# Designing a minibinder against a Xanthomonas acyltransferase

The target is the toxin-activating lysine-acyltransferase from Xanthomonas.

Target sequence: MELPRLDALHRELGYAAFLNARISERATYPIGSLRAWVEPAILMRQARFVFDEAGQVIGYYTWAYLAHDIAERYIKKDILVLELAEWCEGNSLWIIDFVALSGAVMKVVRAFLSDMNGCADFNFLSRSRNGTVQRSMRVQGRRVTEVLNAY

Starting binder sequence: MEELVKKSKNHSLFLDYEKNKAVVETSKKVEDNPELILANLYFFQQGGIDVDITNEDGKTIIKIDAPEKYMDDVEELAEEMIKLFE

Backbone model:
Amino acid sequence: MELPRLDALHRELGYAAFLNARISERATYPIGSLRAWVEPAILMRQARFVFDEAGQVIGYYTWAYLAHDIAERYIKKDILVLELAEWCEGNSLWIIDFVALSGAVMKVVRAFLSDMNGCADFNFLSRSRNGTVQRSMRVQGRRVTEVLNAY
Amino acid sequence: MEELVKKSKNHSLFLDYEKNKAVVETSKKVEDNPELILANLYFFQQGGIDVDITNEDGKTIIKIDAPEKYMDDVEELAEEMIKLFE
Repeated sequence: MELPRLDALHRELGYAAFLNARISERATYPIGSLRAWVEPAILMRQARFVFDEAGQVIGYYTWAYLAHDIAERYIKKDILVLELAEWCEGNSLWIIDFVALSGAVMKVVRAFLSDMNGCADFNFLSRSRNGTVQRSMRVQGRRVTEVLNAY
Repeated sequence: MEELVKKSKNHSLFLDYEKNKAVVETSKKVEDNPELILANLYFFQQGGIDVDITNEDGKTIIKIDAPEKYMDDVEELAEEMIKLFE
């Protein structure tokens, strides 16, 4: 890895650690969750960190381009961790993680909407309080459809 | 639903900080809602915030149930949803 990219990796992992430590549900995650779910996204340049006007990091989101079979396993929780190559293996855009500090949610939402301007086709999961997938959703243009209803 | 917080011609927002619930009622038809999509993405990773959308007698009812620490964010998200419906 080139030295400037290694510096960016360490800096962005620092941002993720800072943010996750301040969100009580995420502060109890094993530190290995950053290596498993954030580091690959940073390495693939599929992570976006959001800052306020003072330059303070306030949130981030990550995405993957999943092959169909990997997306199905992801929805069903058959996959505990994506392999690095799986983050960009297919043509289906999935928002994997979306994180914001309390009080900064709308700033991160607006950054995401601005970044998605002109992007018409992506997917995401919604989860209940216990982490169970409630819905698999697809956005095409301005339409939202539910992809899978039951698990 | 304990307290009306905002009302306009087409929209009402009710907040109950003691029960950590919000209700948005709108007489506008919701065809396309990128803010609701992103509220679900947000809640995917935060945990503990549930959003339910129903349609009753030409009104869309959005019910939000959230941990106390996120109620200010829920209020702000609800206000932005109302703006998108206008």

All structures and changes in binding here come from computation, not experiment.

## 1. What do P34D and A66I do to the starting binder?

Prediction: The variant is expected to bind worse, so the starting design remains the baseline, the best so far. Binder P34, in helix 1, only grazes target L113, as binder A66 does target R129. These faint contacts do not explain the loss, and the variant cannot be placed reliably.

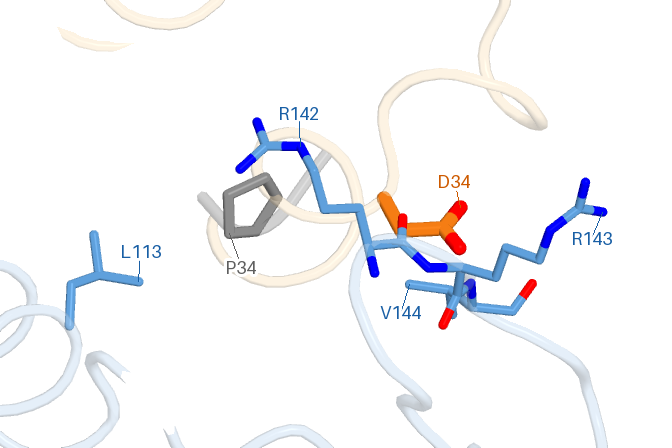
P34D overlaid on the baseline pose near target L113 and R142, with the old side chain gray, the new one orange and target residues blue. The close-ups each come from a single predicted structure, whose polar contacts are dashed; the text goes by what most predictions agree on, which may be fewer bonds.

## 2. How do P67H and D73Y affect binding?

Prediction: Modelled binding is worse, and neither is kept. Binder P67, in a loop, has no steady target contact, while D73 in helix 2 rests against target S102 and V105 and hydrogen-bonds to the G103 backbone. A bulky tyrosine may not fit there, though the variant's pose is uncertain.

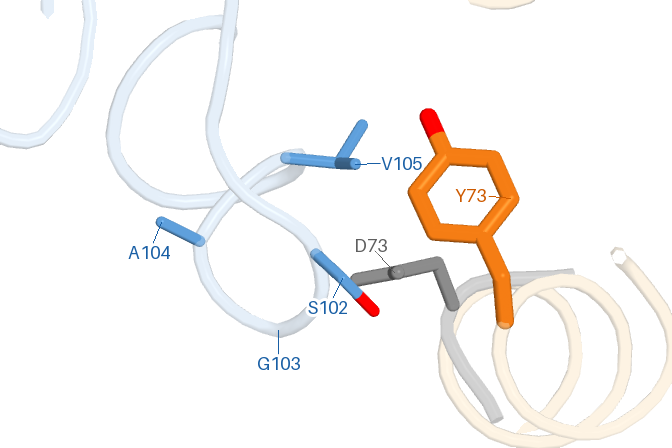
D73Y beside target S102, G103, A104 and V105.

## 3. What follows from P34R, D50E and E80F?

Prediction: This variant is predicted to bind better and becomes the baseline. Where proline barely reached the target, binder R34 hydrogen-bonds to the backbone of target M116 and C119 and lies against R142. Binder E50 still touches target R129, but without aspartate's salt bridge.

In helix 2, F80 trades a salt bridge with target R110 for nonpolar contact with target M106 and L113, and binder E76 picks up R110. Arginine's reach and phenylalanine's hydrophobic surface may both help, but neither is tested alone.

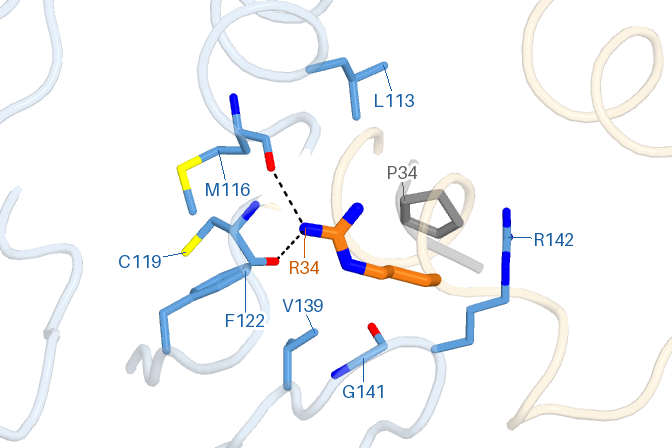
P34R among target L113, M116, C119 and R142.

## 4. What does Y42R change?

Prediction: It is computed to bind far worse and is dropped. Binder Y42, in helix 1, sits against target F98, A100 and V105. No trustworthy pose emerges with arginine, whose charge probably suits this nonpolar patch poorly.

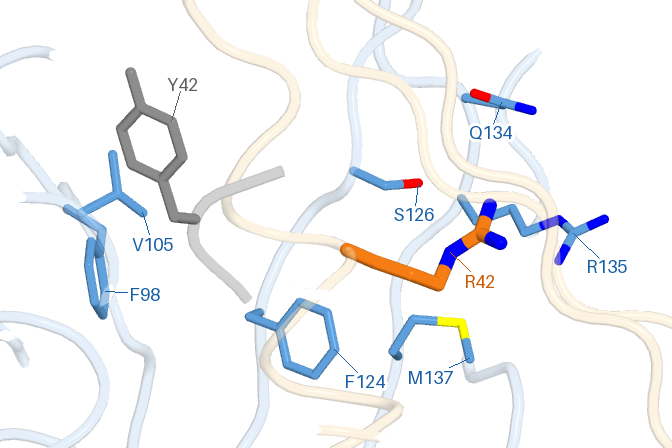
Y42R overlaid on the baseline pose, with target F98, V105 and F124.

## 5. How does the binder respond to F44R and G48A?

Prediction: Much worse binding is expected, and the baseline stands. Binder F44 contacts target F124 and S126 and shares a backbone hydrogen bond with R127, while binder G48 brushes target S128 and R129. The variant has no dependable pose; losing either the aromatic ring or the loop glycine's flexibility could be responsible.

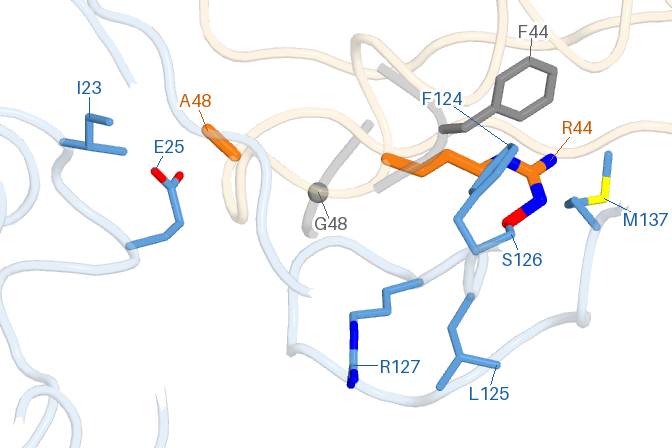
F44R and G48A near target F124, S126 and R127.

## 6. What is the effect of L38A?

Prediction: The design is predicted to bind better, and L38A is carried forward. Binder L38 touches target F112, L113 and F122, whereas alanine reaches only F112. Binder R34 also loses its hydrogen bond to target M116. The contacts do not explain the gain, though a smaller side chain may let helix 1 settle with less crowding.

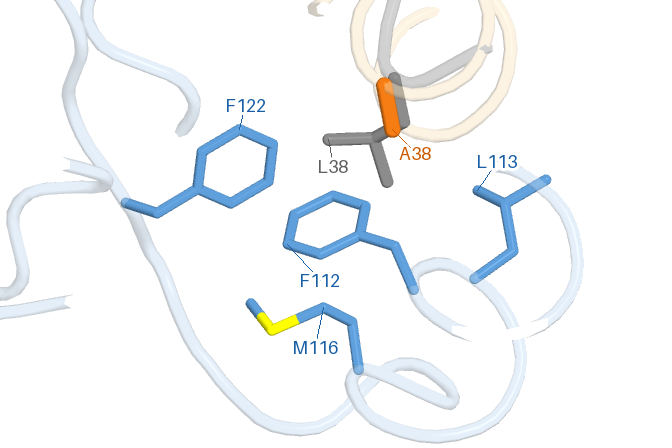
L38A facing target F112, L113, M116 and F122.

## 7. What happens with F44Q?

Prediction: Computed binding is far worse, so F44 stays. Its ring lies against target F124 and S126, and the glutamine variant cannot be positioned with confidence. Glutamine could in principle keep the backbone hydrogen bond to target R127, which points to lost aromatic packing as the likely cause.

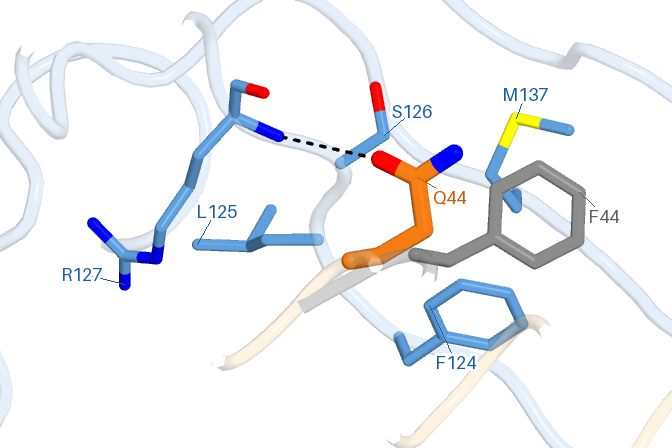
F44Q alongside target F124, S126, R127 and M137.

## 8. How do L41Y and E76Q fare together?

Prediction: The pair is predicted to bind far worse and is set aside. Binder L41 nestles among target I95, F98, F112 and F124. In the variant the pose shifts, Y41 meets target S126 and M137 instead, and binder I37 leaves target F124 and V139. Binder Q76 only skims target M106, against which E76 rested. Tyrosine may be too large and polar for leucine's pocket, although its effect is not isolated.

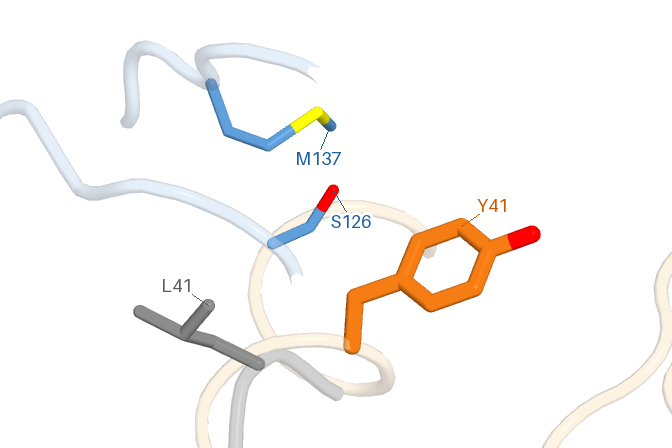
L41Y with target S126 and M137, the baseline binder overlaid on the variant's pose.

## 9. What comes of pairing F14I with F44Q?

Prediction: This variant is expected to bind much worse, leaving the baseline unchanged. Binder F14, on a strand, has no steady target contact, while F44Q removes the ring beside target F124. No reliable pose is found. F44Q alone already brings a large loss, so little can be inferred about F14I.

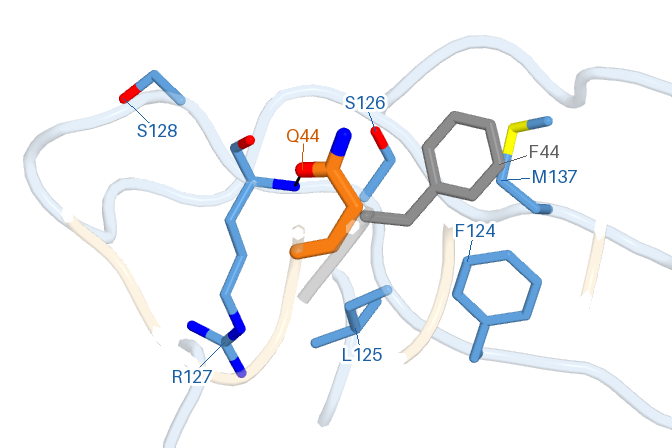
F44Q next to target F124, S126, R127 and S128.

## 10. What do L41Y, Q45N and P67E do in combination?

Prediction: Far worse binding is predicted, and none is retained. The binder shifts, leaving Y41 without a steady partner and pulling Y42 off target A100 and V105. Binder Q45 hydrogen-bonds to the target I95 backbone, but the shorter N45 merely grazes target R127. Binder E67 gains only a faint contact with target S24. Disruption at 41, 45 or both plausibly unseats helix 1.

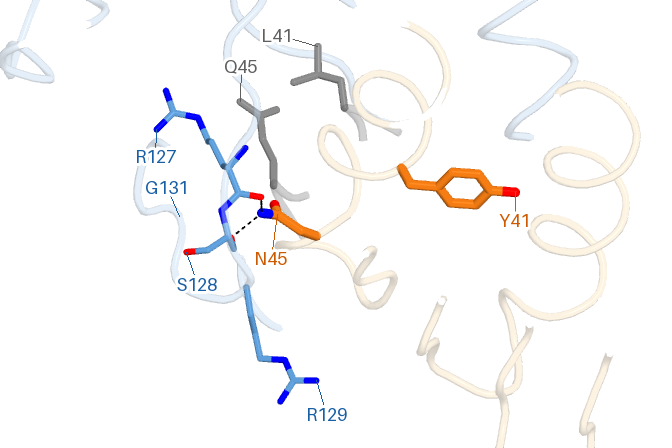
Q45N and L41Y with target R127, S128 and R129, the baseline binder overlaid on the variant's pose.

## 11. How does Y42L compare with the baseline?

Prediction: It is modelled to bind worse, so Y42 remains. Leucine keeps contact with target F98 and reaches F112, but gives up A100 and V105. Neighbouring binder L41 also loses target I95 and F98. Together with Y42R, this suggests that the site favors a broad aromatic ring, with hydrophobicity alone being insufficient.

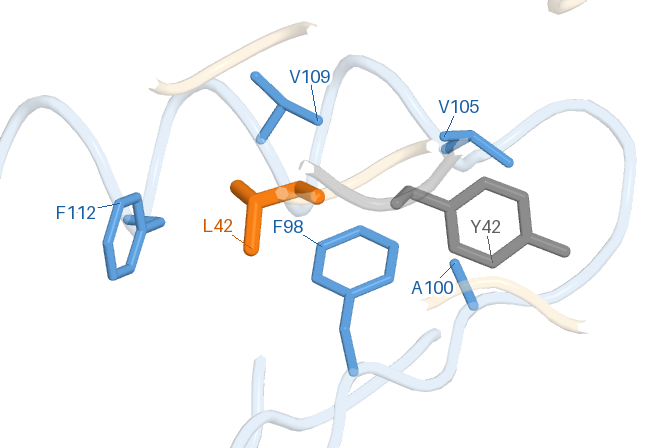
Y42L among target F98, A100, V105 and F112.

## 12. What results from I37Q, A38L and F44Q?

Prediction: The variant is computed to bind far worse and is discarded. I37Q puts a polar group where the binder meets target F124, V139 and V144. A38L restores the larger side chain near target F112, and F44Q removes the ring beside target F124. All three could hurt, but the pose is uncertain and their effects cannot be separated.

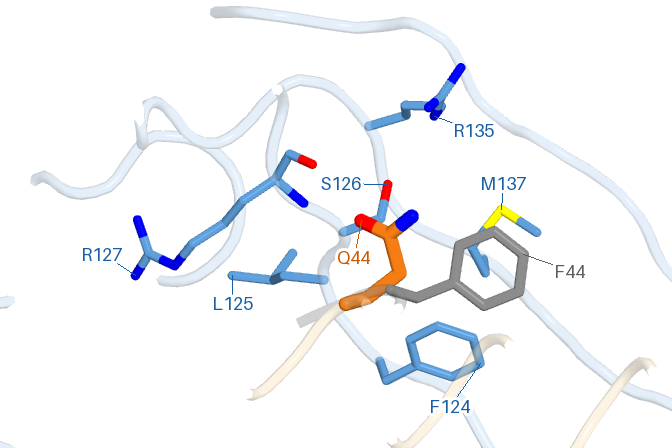
F44Q overlaid on the baseline pose, near target F124, S126 and M137.

## 13. Where do L41Y and Y70F take the design?

Prediction: Expected binding is much worse, and the baseline holds. Binder F70 keeps tyrosine's contact with target S102 and adds V105. However, the pose moves, Y41 loses leucine's pocket, and binder Y42 and F44 shed contacts. The resemblance to the earlier L41Y variants makes that substitution the likelier cause.

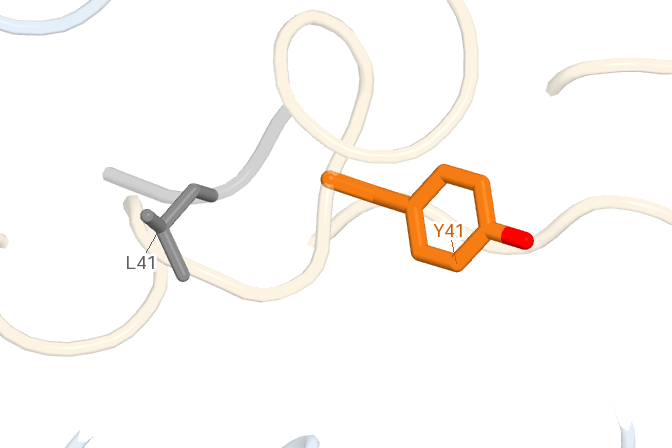
L41Y with the baseline binder overlaid on the variant's pose and no target residue close enough to draw.

## 14. What difference do N40L and K69E make?

Prediction: Together they are predicted to bind better, giving a new baseline. Their own contacts do not explain why. Binder position 40 has no steady target contact before or after. Binder K69 hydrogen-bonds to target S24 and S102 and forms a salt bridge with E25, whereas E69 sits near E25 with the same charge, normally a penalty.

Elsewhere, binder L41 gains target F122, binder Y42 gains target V109 and binder F43 gains target M106, while binder A38 loses target F112. Closer hydrophobic packing along helix 1 may outweigh the lost polar contacts.

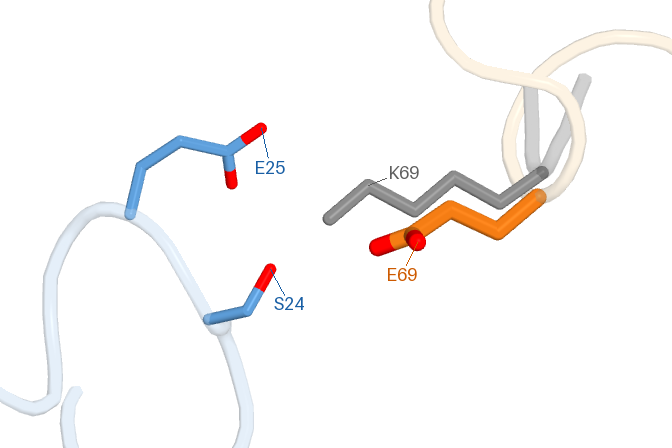
K69E beside target S24 and E25.

## 15. How do L41Y, F44Q and I49V play out?

Prediction: The variant is expected to bind worse and is not adopted. Binder Y41 keeps target F124 but exchanges the rest of leucine's pocket for R135 and M137. Binder Q44 hydrogen-bonds to target Q134 in place of phenylalanine's contacts, and V49 loses a light touch on target R127. The new contacts apparently do not repay the lost hydrophobic packing.

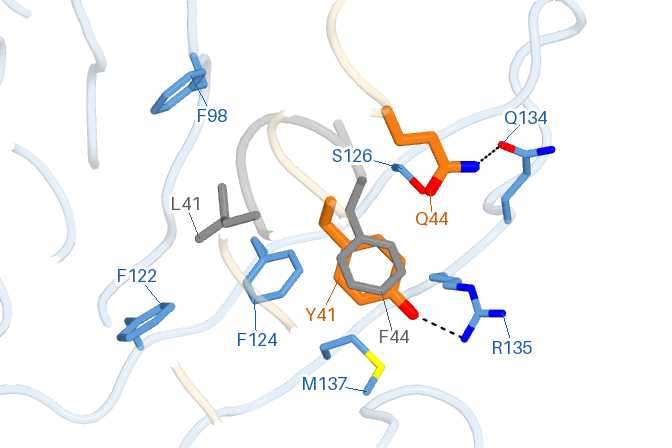
L41Y and F44Q with target F124, Q134, R135 and M137.

## 16. What does A39V do?

Prediction: Binding is predicted to be worse, so A39 is kept. Both side chains touch target L113, but with valine, binder Y42 loses its hydrogen bond to the target A100 backbone and binder F43 leaves target M106. The branched side chain may nudge helix 1 out of place, and valine also favors helices less than alanine does.

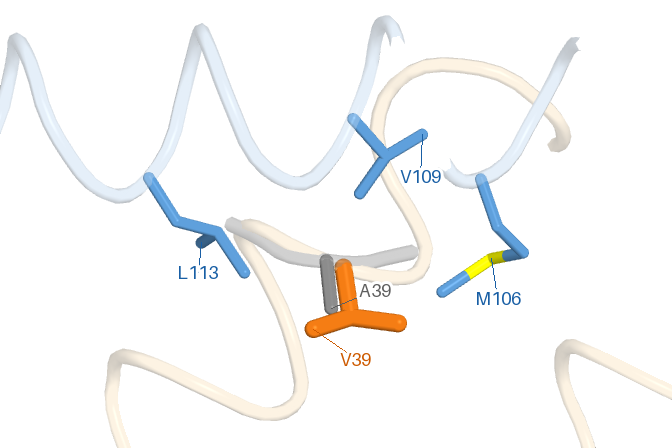
A39V near target M106, V109 and L113.

## 17. How does F44Q behave on the current baseline?

Prediction: It is computed to bind worse and is not carried forward. Binder Q44 retains target S126 but loses F124, M137 and the backbone hydrogen bond to R127. New contacts from binder G48 and E50 to target R129 seem not to make up for the missing ring.

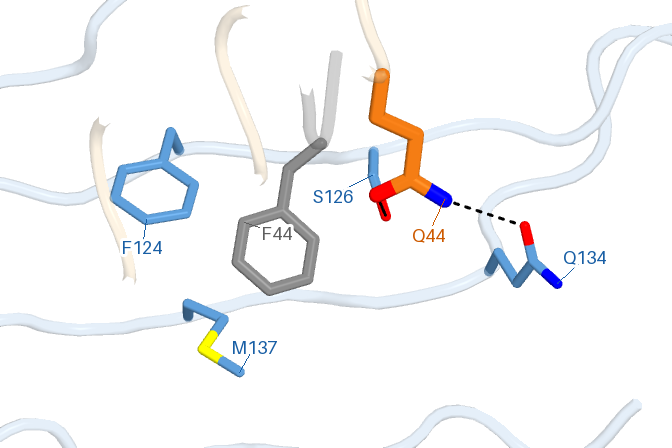
F44Q with target F124, S126, Q134 and M137.

## Which design comes out best?

Variant 14 is the best overall. It carries P34R, L38A, N40L, D50E, K69E and E80F, has a confidently modelled interface, and is predicted to bind far better than the starting design.

Final binder sequence: MEELVKKSKNHSLFLDYEKNKAVVETSKKVEDNRELIAALLYFFQQGGIEVDITNEDGKTIIKIDAPEEYMDDVEELAEFMIKLFE

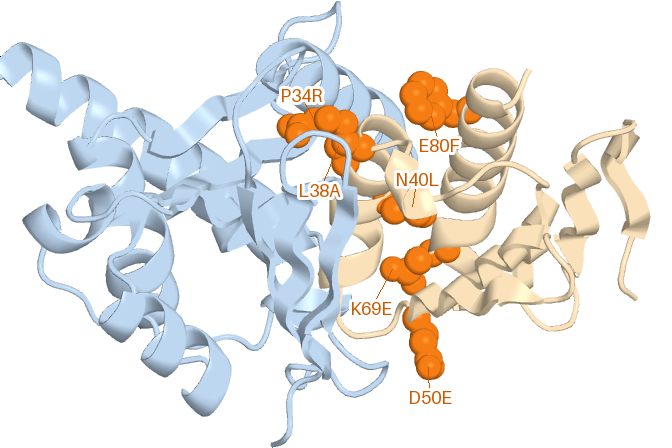
The final complex, with the target pale blue, the binder pale orange and side chains that differ from the start as orange spheres.

## What does this target want from a binder?

The predictions favor a closely fitted hydrophobic face on helix 1. That means leucine at binder position 41 among target I95, F98, F112, F122 and F124; tyrosine at 42 against target F98, A100 and V105; and phenylalanine at 44 beside target F124 and M137. Binder I37 extends this face, while 38 and 39 do better with alanine than with the larger residues tried.

Around this core, the best model uses polar side chains to reach the target backbone, from binder R34, Q45, Q46 and D73. Acidic binder E50 and D65 pair with target R129, and nonpolar binder L77 and F80 cover target M106. None of these is tested individually.

The predictions argue against replacing the rings at binder positions 42 and 44 or adding bulk at 38 and 39. Tyrosine at 41 also looks worth avoiding: although it never appears alone, every variant carrying it is predicted to bind worse.